User: How does a small helical binder cover a site where broad aromatic side chains lie among methionines and charged groups? The target is a VRR-NUC domain-containing protein from Pasteurellaceae.

Target sequence: MNEPDFTRAVHKRLSNTVWAWKINDNYMGGIPDAYYRSVNGGRELWVEYKYLKSLPKRANTKIVPALSALQLKMLNDTLQAKQQAVVIIGYESRGIVLENPEEWVQGVAVDTFIERLMGYHQLAGYIESKVLR

Starting minibinder, 80 residues: SADEQFRFIREFLFFLVANPRRTLAAVQRGEAEELVDEVIEAGAEDEEQLRLYRALRSILLSALRERAADVEERRRRERQ

Predicted structure:
Amino acid sequence: MNEPDFTRAVHKRLSNTVWAWKINDNYMGGIPDAYYRSVNGGRELWVEYKYLKSLPKRANTKIVPALSALQLKMLNDTLQAKQQAVVIIGYESRGIVLENPEEWVQGVAVDTFIERLMGYHQLAGYIESKVLR
Amino acid sequence: SADEQFRFIREFLFFLVANPRRTLAAVQRGEAEELVDEVIEAGAEDEEQLRLYRALRSILLSALRERAADVEERRRRERQ
């Protein structure tokens, strides 16, 4: 399991009312990995995906998403433009959603990460809830 | 600037969502590049913007082809 496989698994669980575009940004750098929008309009959601193959062993070690400076800038610029952006960190067949920009920089402790893990269906439901309004 | 380019990408993505038939037809007719160029030219207000938006041509074309494939797949499933 790697980041592309994880992202694909989330996308397979999306309702047919959501258009998902997996972005291959070889041009600008920093564009988030995925874009989601309802096929009927509504709101958009930009997602940067990361994937962990293993967790730190200590419960209070911080898991910080490995964002480049440009990735972080683009996520924050999206929020300043009043649009939705999150980071999703995958681990095995589950993932956590980081909505808070402070978490993008400071991370979350391992025990918080484990407590917040969601399965593929729950992650797809989260994405749907952000775009179907 | 990069801010203007990112805003245009979002605008273009909205165009693709709002115009599924036109998007699919352009790909089916081999006119995807022409449609991208048409939207760029319509969106640019001066020569500077035109250059900025033309630099996005490759990523916009990729988005158009991905959307068209999604539209085609949804239509196929609806027939079943």

Model: It has to match the shape of the rings while accommodating the polar groups nearby. The starting binder lays helices 1 and 4 against a surface that includes the target's strand residues W19, W21, Y35 and W46. All structures and outcomes here are computed, so they are plausible expectations that no measurement has confirmed.

User: The first round is D70K. Is it predicted to bind more poorly than the start, as my colleague thinks?

Model: No, predicted binding is comparable. In binder helix 4, D70 rests against target W19. Lysine keeps that contact, reaches target N16 and V39, and hydrogen bonds to the backbone of N16 and V18. Binder R74 loses those same backbone bonds, so this may be largely an exchange, despite new hydrogen bonds nearby. The start remains the running best.

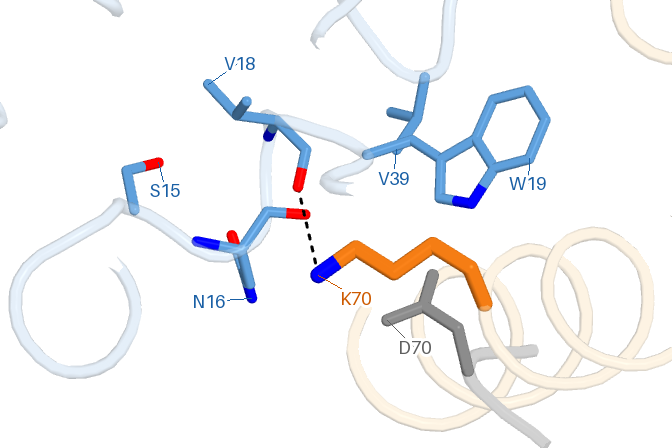
D70K beside target N16, V18, W19 and V39, with the old side chain gray, the new one orange and target residues blue. Dashes in these pictures mark polar contacts in a single prediction; the text counts only contacts that most of the models share.

User: Is I59Y with E66M an upgrade over the running best?

Model: No, it is a large predicted downgrade. Both original helix 4 residues lie against target W21, and the variant cannot be placed reliably on the target. Tyrosine may crowd that ring, but the two mutations cannot be judged separately.

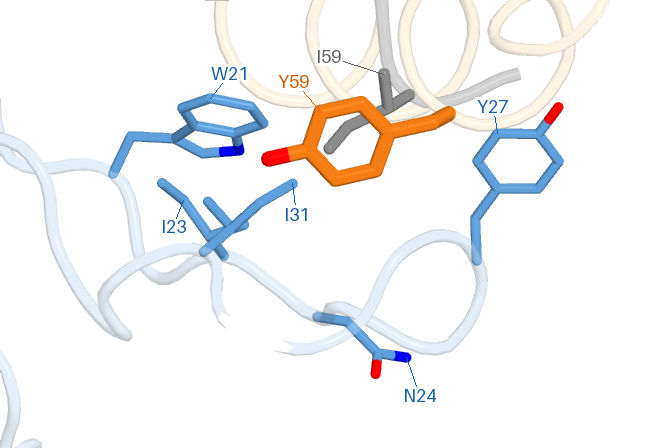
I59Y with target W21, Y27 and I31.

User: Does L13R give the target a stronger partner?

Model: No, a far weaker one is predicted. L13, in binder helix 1, nestles among target W19, W21, Y35 and W46. With arginine, no dependable binding arrangement emerges, probably because burying a long, charged side chain among those rings is costly.

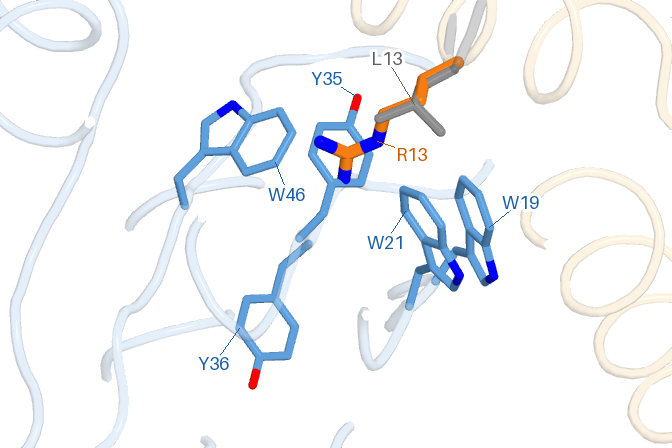
L13R laid onto the earlier design's pose, among target W19, W21, Y35 and W46.

User: Where does A55P with D70F land relative to the running best?

Model: Above it in the predictions, so both mutations carry forward. In helix 4, alanine only grazes target Y27, whereas proline settles against it. Phenylalanine extends position 70's contact from target W19 to N16, V18 and V39, although binder R74 loses its hydrogen bond to the target's V18 backbone. Added packing could explain the gain, but neither mutation can be credited on its own.

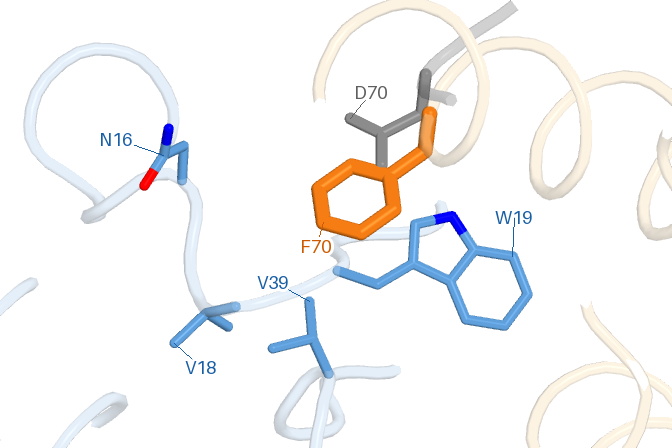
D70F with target N16, V18, W19 and V39.

User: My colleague expects L13K to bind more poorly than this new running best. Is that so?

Model: Yes, predicted binding is far poorer. Leucine's fit in the target's aromatic cluster gives way to an uncertain placement of the binder. As with arginine, the likely difficulty is a charge in hydrophobic surroundings.

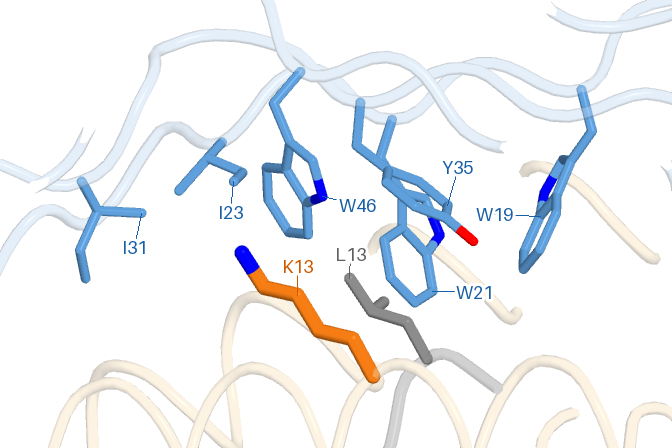
L13K among target W19, W21, Y35 and W46.

User: Is A63M an upgrade?

Model: No, it is a steep predicted downgrade. A63 in binder helix 4 touches target W21, and the methionine variant fails to dock convincingly. Alanine's methyl group probably allows a close approach that a longer side chain obstructs.

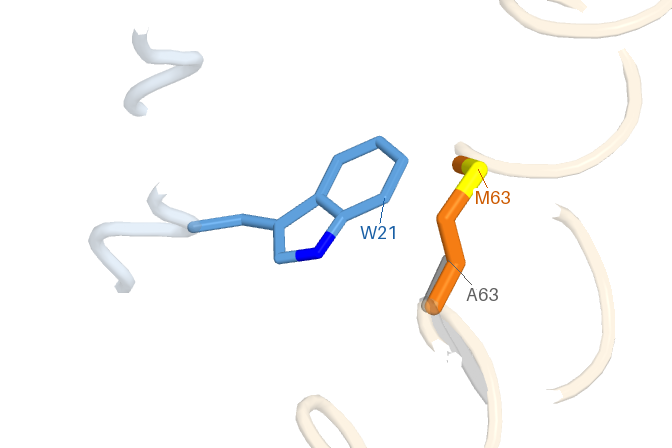
A63M laid onto the earlier design's pose, beside target W21.

User: Could you check whether S62L makes a stronger partner?

Model: It makes a weaker one, by prediction. Serine and leucine alike only brush target W21 from helix 4. Meanwhile, binder P55 and L56 lose contact with target Y27, and binder F14 with target R37. The extra bulk seems to disturb the fit without adding useful packing.

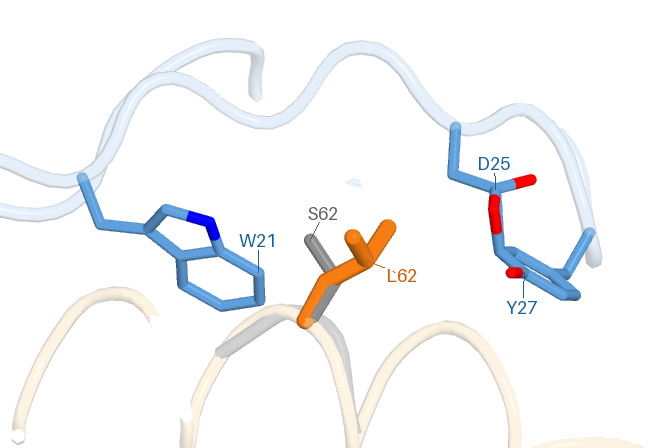
S62L with target W21, D25 and Y27.

User: Where does F6I with E66D land?

Model: Far below the running best in predicted binding. F6 in binder helix 1 fits among target I31, P32, W46 and M74, while binder E66 leans on target W21. Both replacements are shorter and might lose reach, but the modelled complex is too uncertain to show which matters.

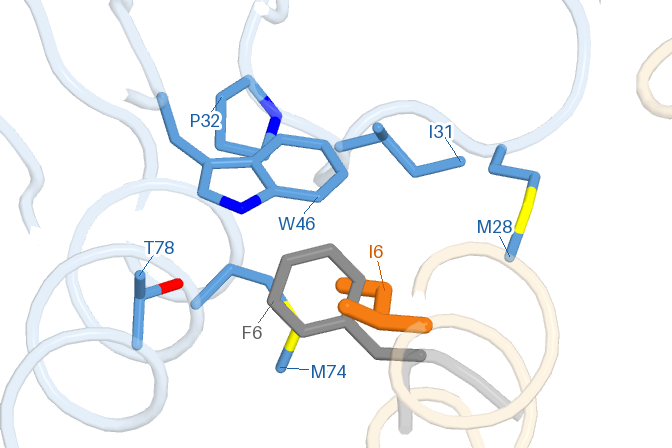
F6I with target I31, P32, W46 and M74.

User: And F6I alone? Does it give the target a stronger partner than the running best?

Model: No, it is predicted to be weaker by a wide margin. Even with binder E66 retained, the binder's position on the target stays in doubt. Isoleucine is hydrophobic too, so the pocket around target W46 and M74 appears to need phenylalanine's particular size and shape. The effect of E66D remains unknown.

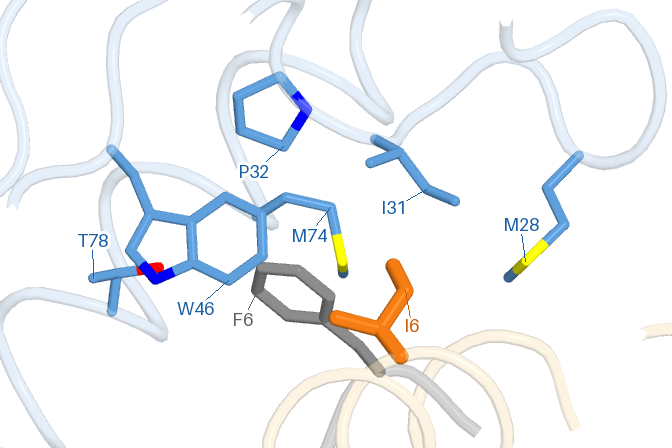
F6I amid target M28, I31, P32, W46 and M74.

User: Is D3S an upgrade for binding?

Model: Yes, a large predicted upgrade, and it joins A55P and D70F in the running best. D3 in binder helix 1 forms a salt bridge with target K73 but sits close to the negatively charged target D77. Serine hydrogen bonds to both. A neutral hydroxyl can serve either neighbour, and relief from repulsion plausibly outweighs the lost salt bridge.

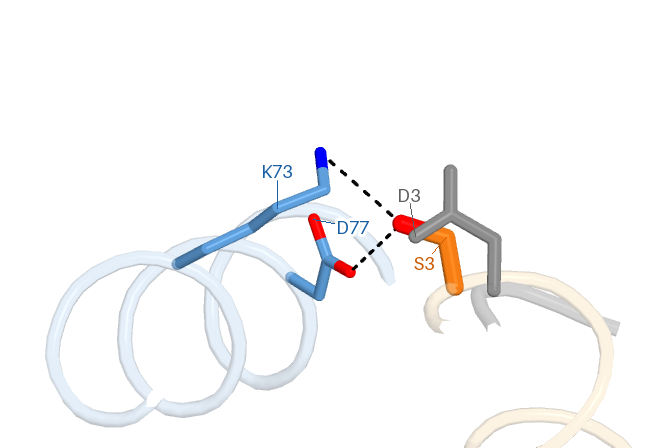
D3S beside target K73 and D77.

User: Does L13E with A63I give the target a stronger partner?

Model: No, a much weaker one is predicted, with no settled placement. Binder L13 normally meets the target's aromatic cluster, and binder A63 meets target W21. Charge at the first position and bulk at the second both echo earlier rounds, so either or both could be responsible.

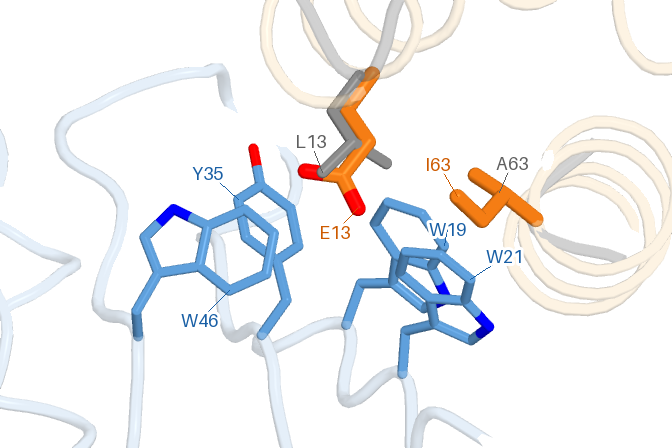
L13E and A63I laid onto the earlier design's pose, with target W19, W21, Y35 and W46.

User: Where does F6A land relative to the running best?

Model: Far below it in predicted binding. Phenylalanine spans target I31, P32, W46 and M74, and without its ring the model cannot say where the binder sits. A methyl group probably leaves most of that pocket empty, depriving helix 1 of an anchor.

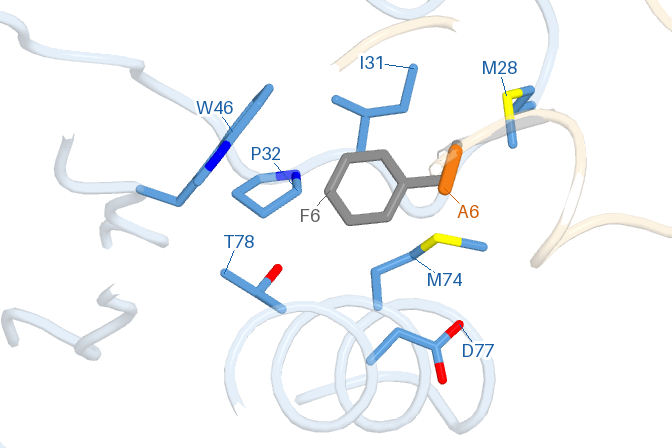
F6A laid onto the earlier design's pose, with target I31, P32, W46 and M74.

User: Is it true, as my colleague thinks, that E66S binds more poorly than the running best?

Model: No, it is predicted to bind more strongly, so E66S is kept. Serine preserves glutamate's contact with target W21 and adds a hydrogen bond to target W19. Binder S62 now hydrogen bonds to target W21, and binder F70 and R77 reach target T17 and N16 respectively, though binder L13 loses target W19. A small, neutral polar residue may let helix 4 seat more snugly.

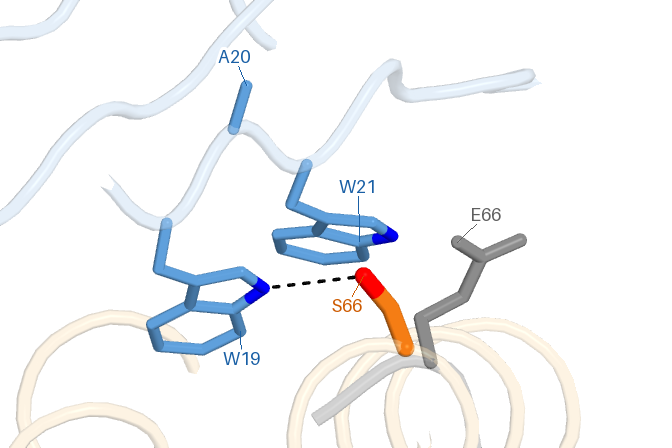
E66S beside target W19, A20 and W21.

User: Is R67F an upgrade over that design?

Model: No, it is a sideways move in the predictions, and the running best keeps R67. Either side chain lies against target W19 from helix 4. Arginine can cover a ring with its carbon chain or its flat tip, so phenylalanine may simply be doing the same job.

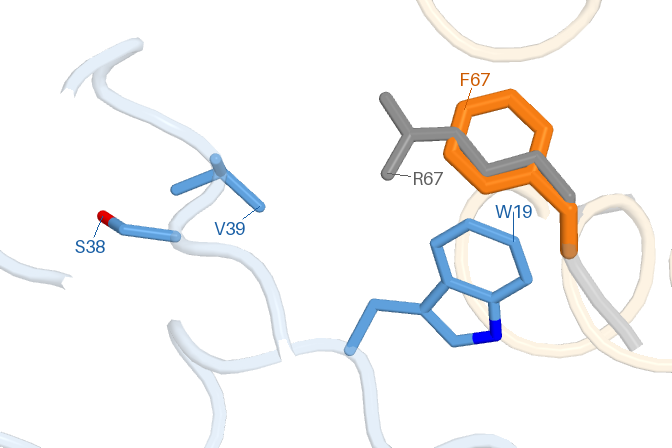
R67F with target W19, S38 and V39.

User: Could you check whether F6W gives the target a stronger partner?

Model: It gives a weaker one, as modelled, though the drop is smaller than with isoleucine or alanine. Tryptophan keeps the contacts with target I31, P32, W46 and M74, and adds hydrogen bonds to target T78 and the M74 backbone. However, binder I9 loses its contact with target I31. The larger ring may push the neighbouring part of helix 1 out of place, at a cost the new bonds do not repay.

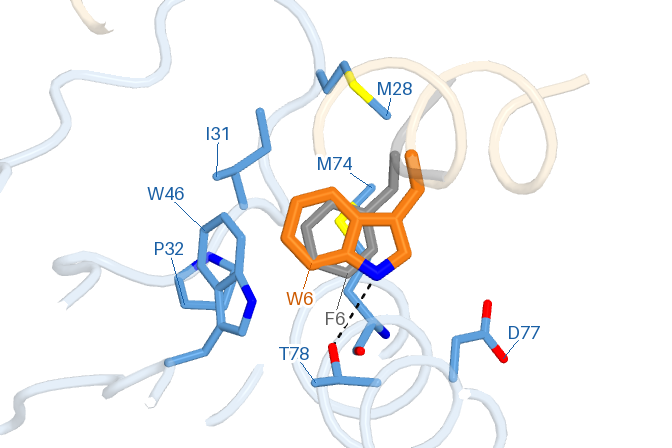
F6W among target I31, P32, W46, M74 and T78.

User: Where does F70E with R74T land?

Model: On par in predicted binding, so neither mutation is carried forward. At position 70, glutamate still meets target W19 and V39 but gives up T17 and V18. Binder R74 hydrogen bonds to target N16 and rests on V39, whereas threonine only skims V39. The thinner contacts do not explain the even result, though they suggest this end of helix 4 is forgiving.

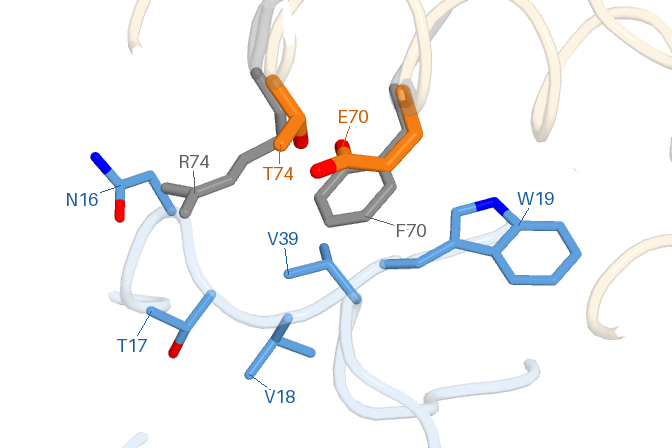
F70E and R74T with target N16, T17, V18, W19 and V39.

User: My colleague thinks F70I binds more poorly than the running best. Does it?

Model: No, computed binding is comparable, and F70 stays. Isoleucine holds on to target W19 and V39 and trades T17 and V18 for N16, while binder L13 and L16 pick up contact with target W19. Position 70 apparently does not require an aromatic ring.

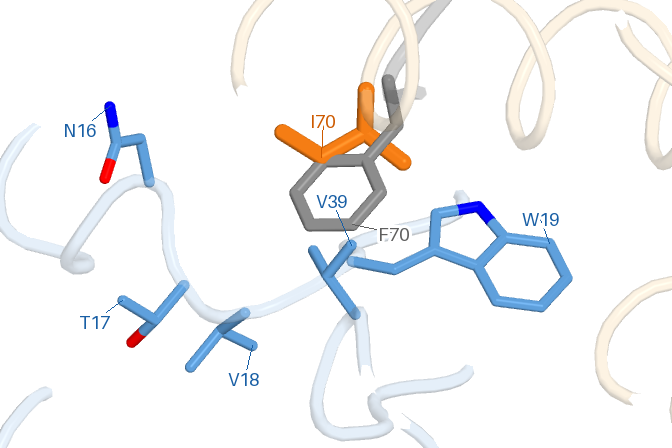
F70I beside target N16, T17, V18, W19 and V39.

User: Is L13S with L16F an upgrade?

Model: No, it is a predicted downgrade. Binder L13 touches target W21, Y35 and W46, but serine reaches only Y35. Further along helix 1, L16 just grazes target W19, and phenylalanine makes no lasting contact with the target. Binder S66 gains packing against target W19, while binder R77 loses target N16. Underfilling the aromatic cluster is a plausible cause, although the two mutations are not separated.

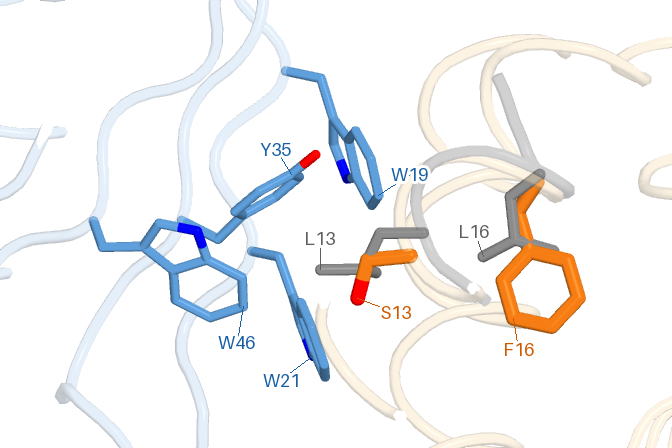
L13S and L16F with target W19, W21, Y35 and W46.

User: Which design stands highest overall?

Model: The one carrying D3S, A55P, E66S and D70F. It is predicted to bind far better than the start, and its interface is modelled with confidence.

Final sequence: SASEQFRFIREFLFFLVANPRRTLAAVQRGEAEELVDEVIEAGAEDEEQLRLYRPLRSILLSALRSRAAFVEERRRRERQ

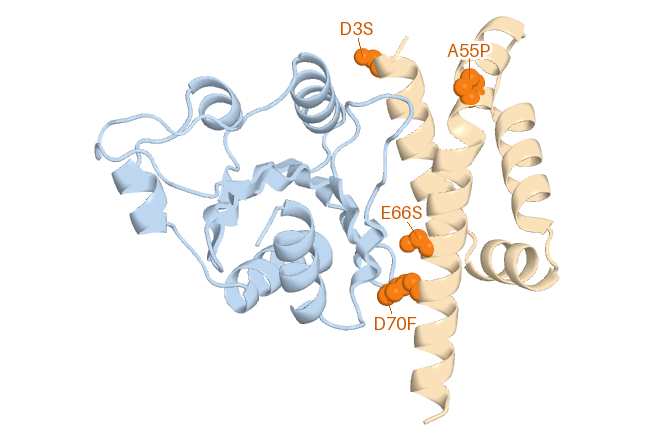
The whole final complex, with the target pale blue, the binder pale orange and the side chains from D3S, A55P, E66S and D70F as orange spheres.

User: What does this target want from a binder?

Model: The predictions favor two well-fitted hydrophobic anchors on helix 1. Phenylalanine at position 6 suits the pocket of target I31, P32, W46 and M74, where smaller side chains fare far worse and tryptophan also falls short. Leucine at position 13 suits target W21, Y35 and W46, and charge there is best avoided. At position 3, neutral serine is favored over aspartate between target K73 and D77.

On helix 4, the predictions favor small side chains around target W21, with serine at 62, alanine at 63 and serine at 66, and they discourage added bulk at 62 or 63. Binder I59 covers the same ring, and binder P55 and L56 cover target Y27, though their individual contributions are not isolated. Positions 67, 70 and 74, near target W19 and V39, appear to accept quite different side chains, so the predictions leave the most freedom there.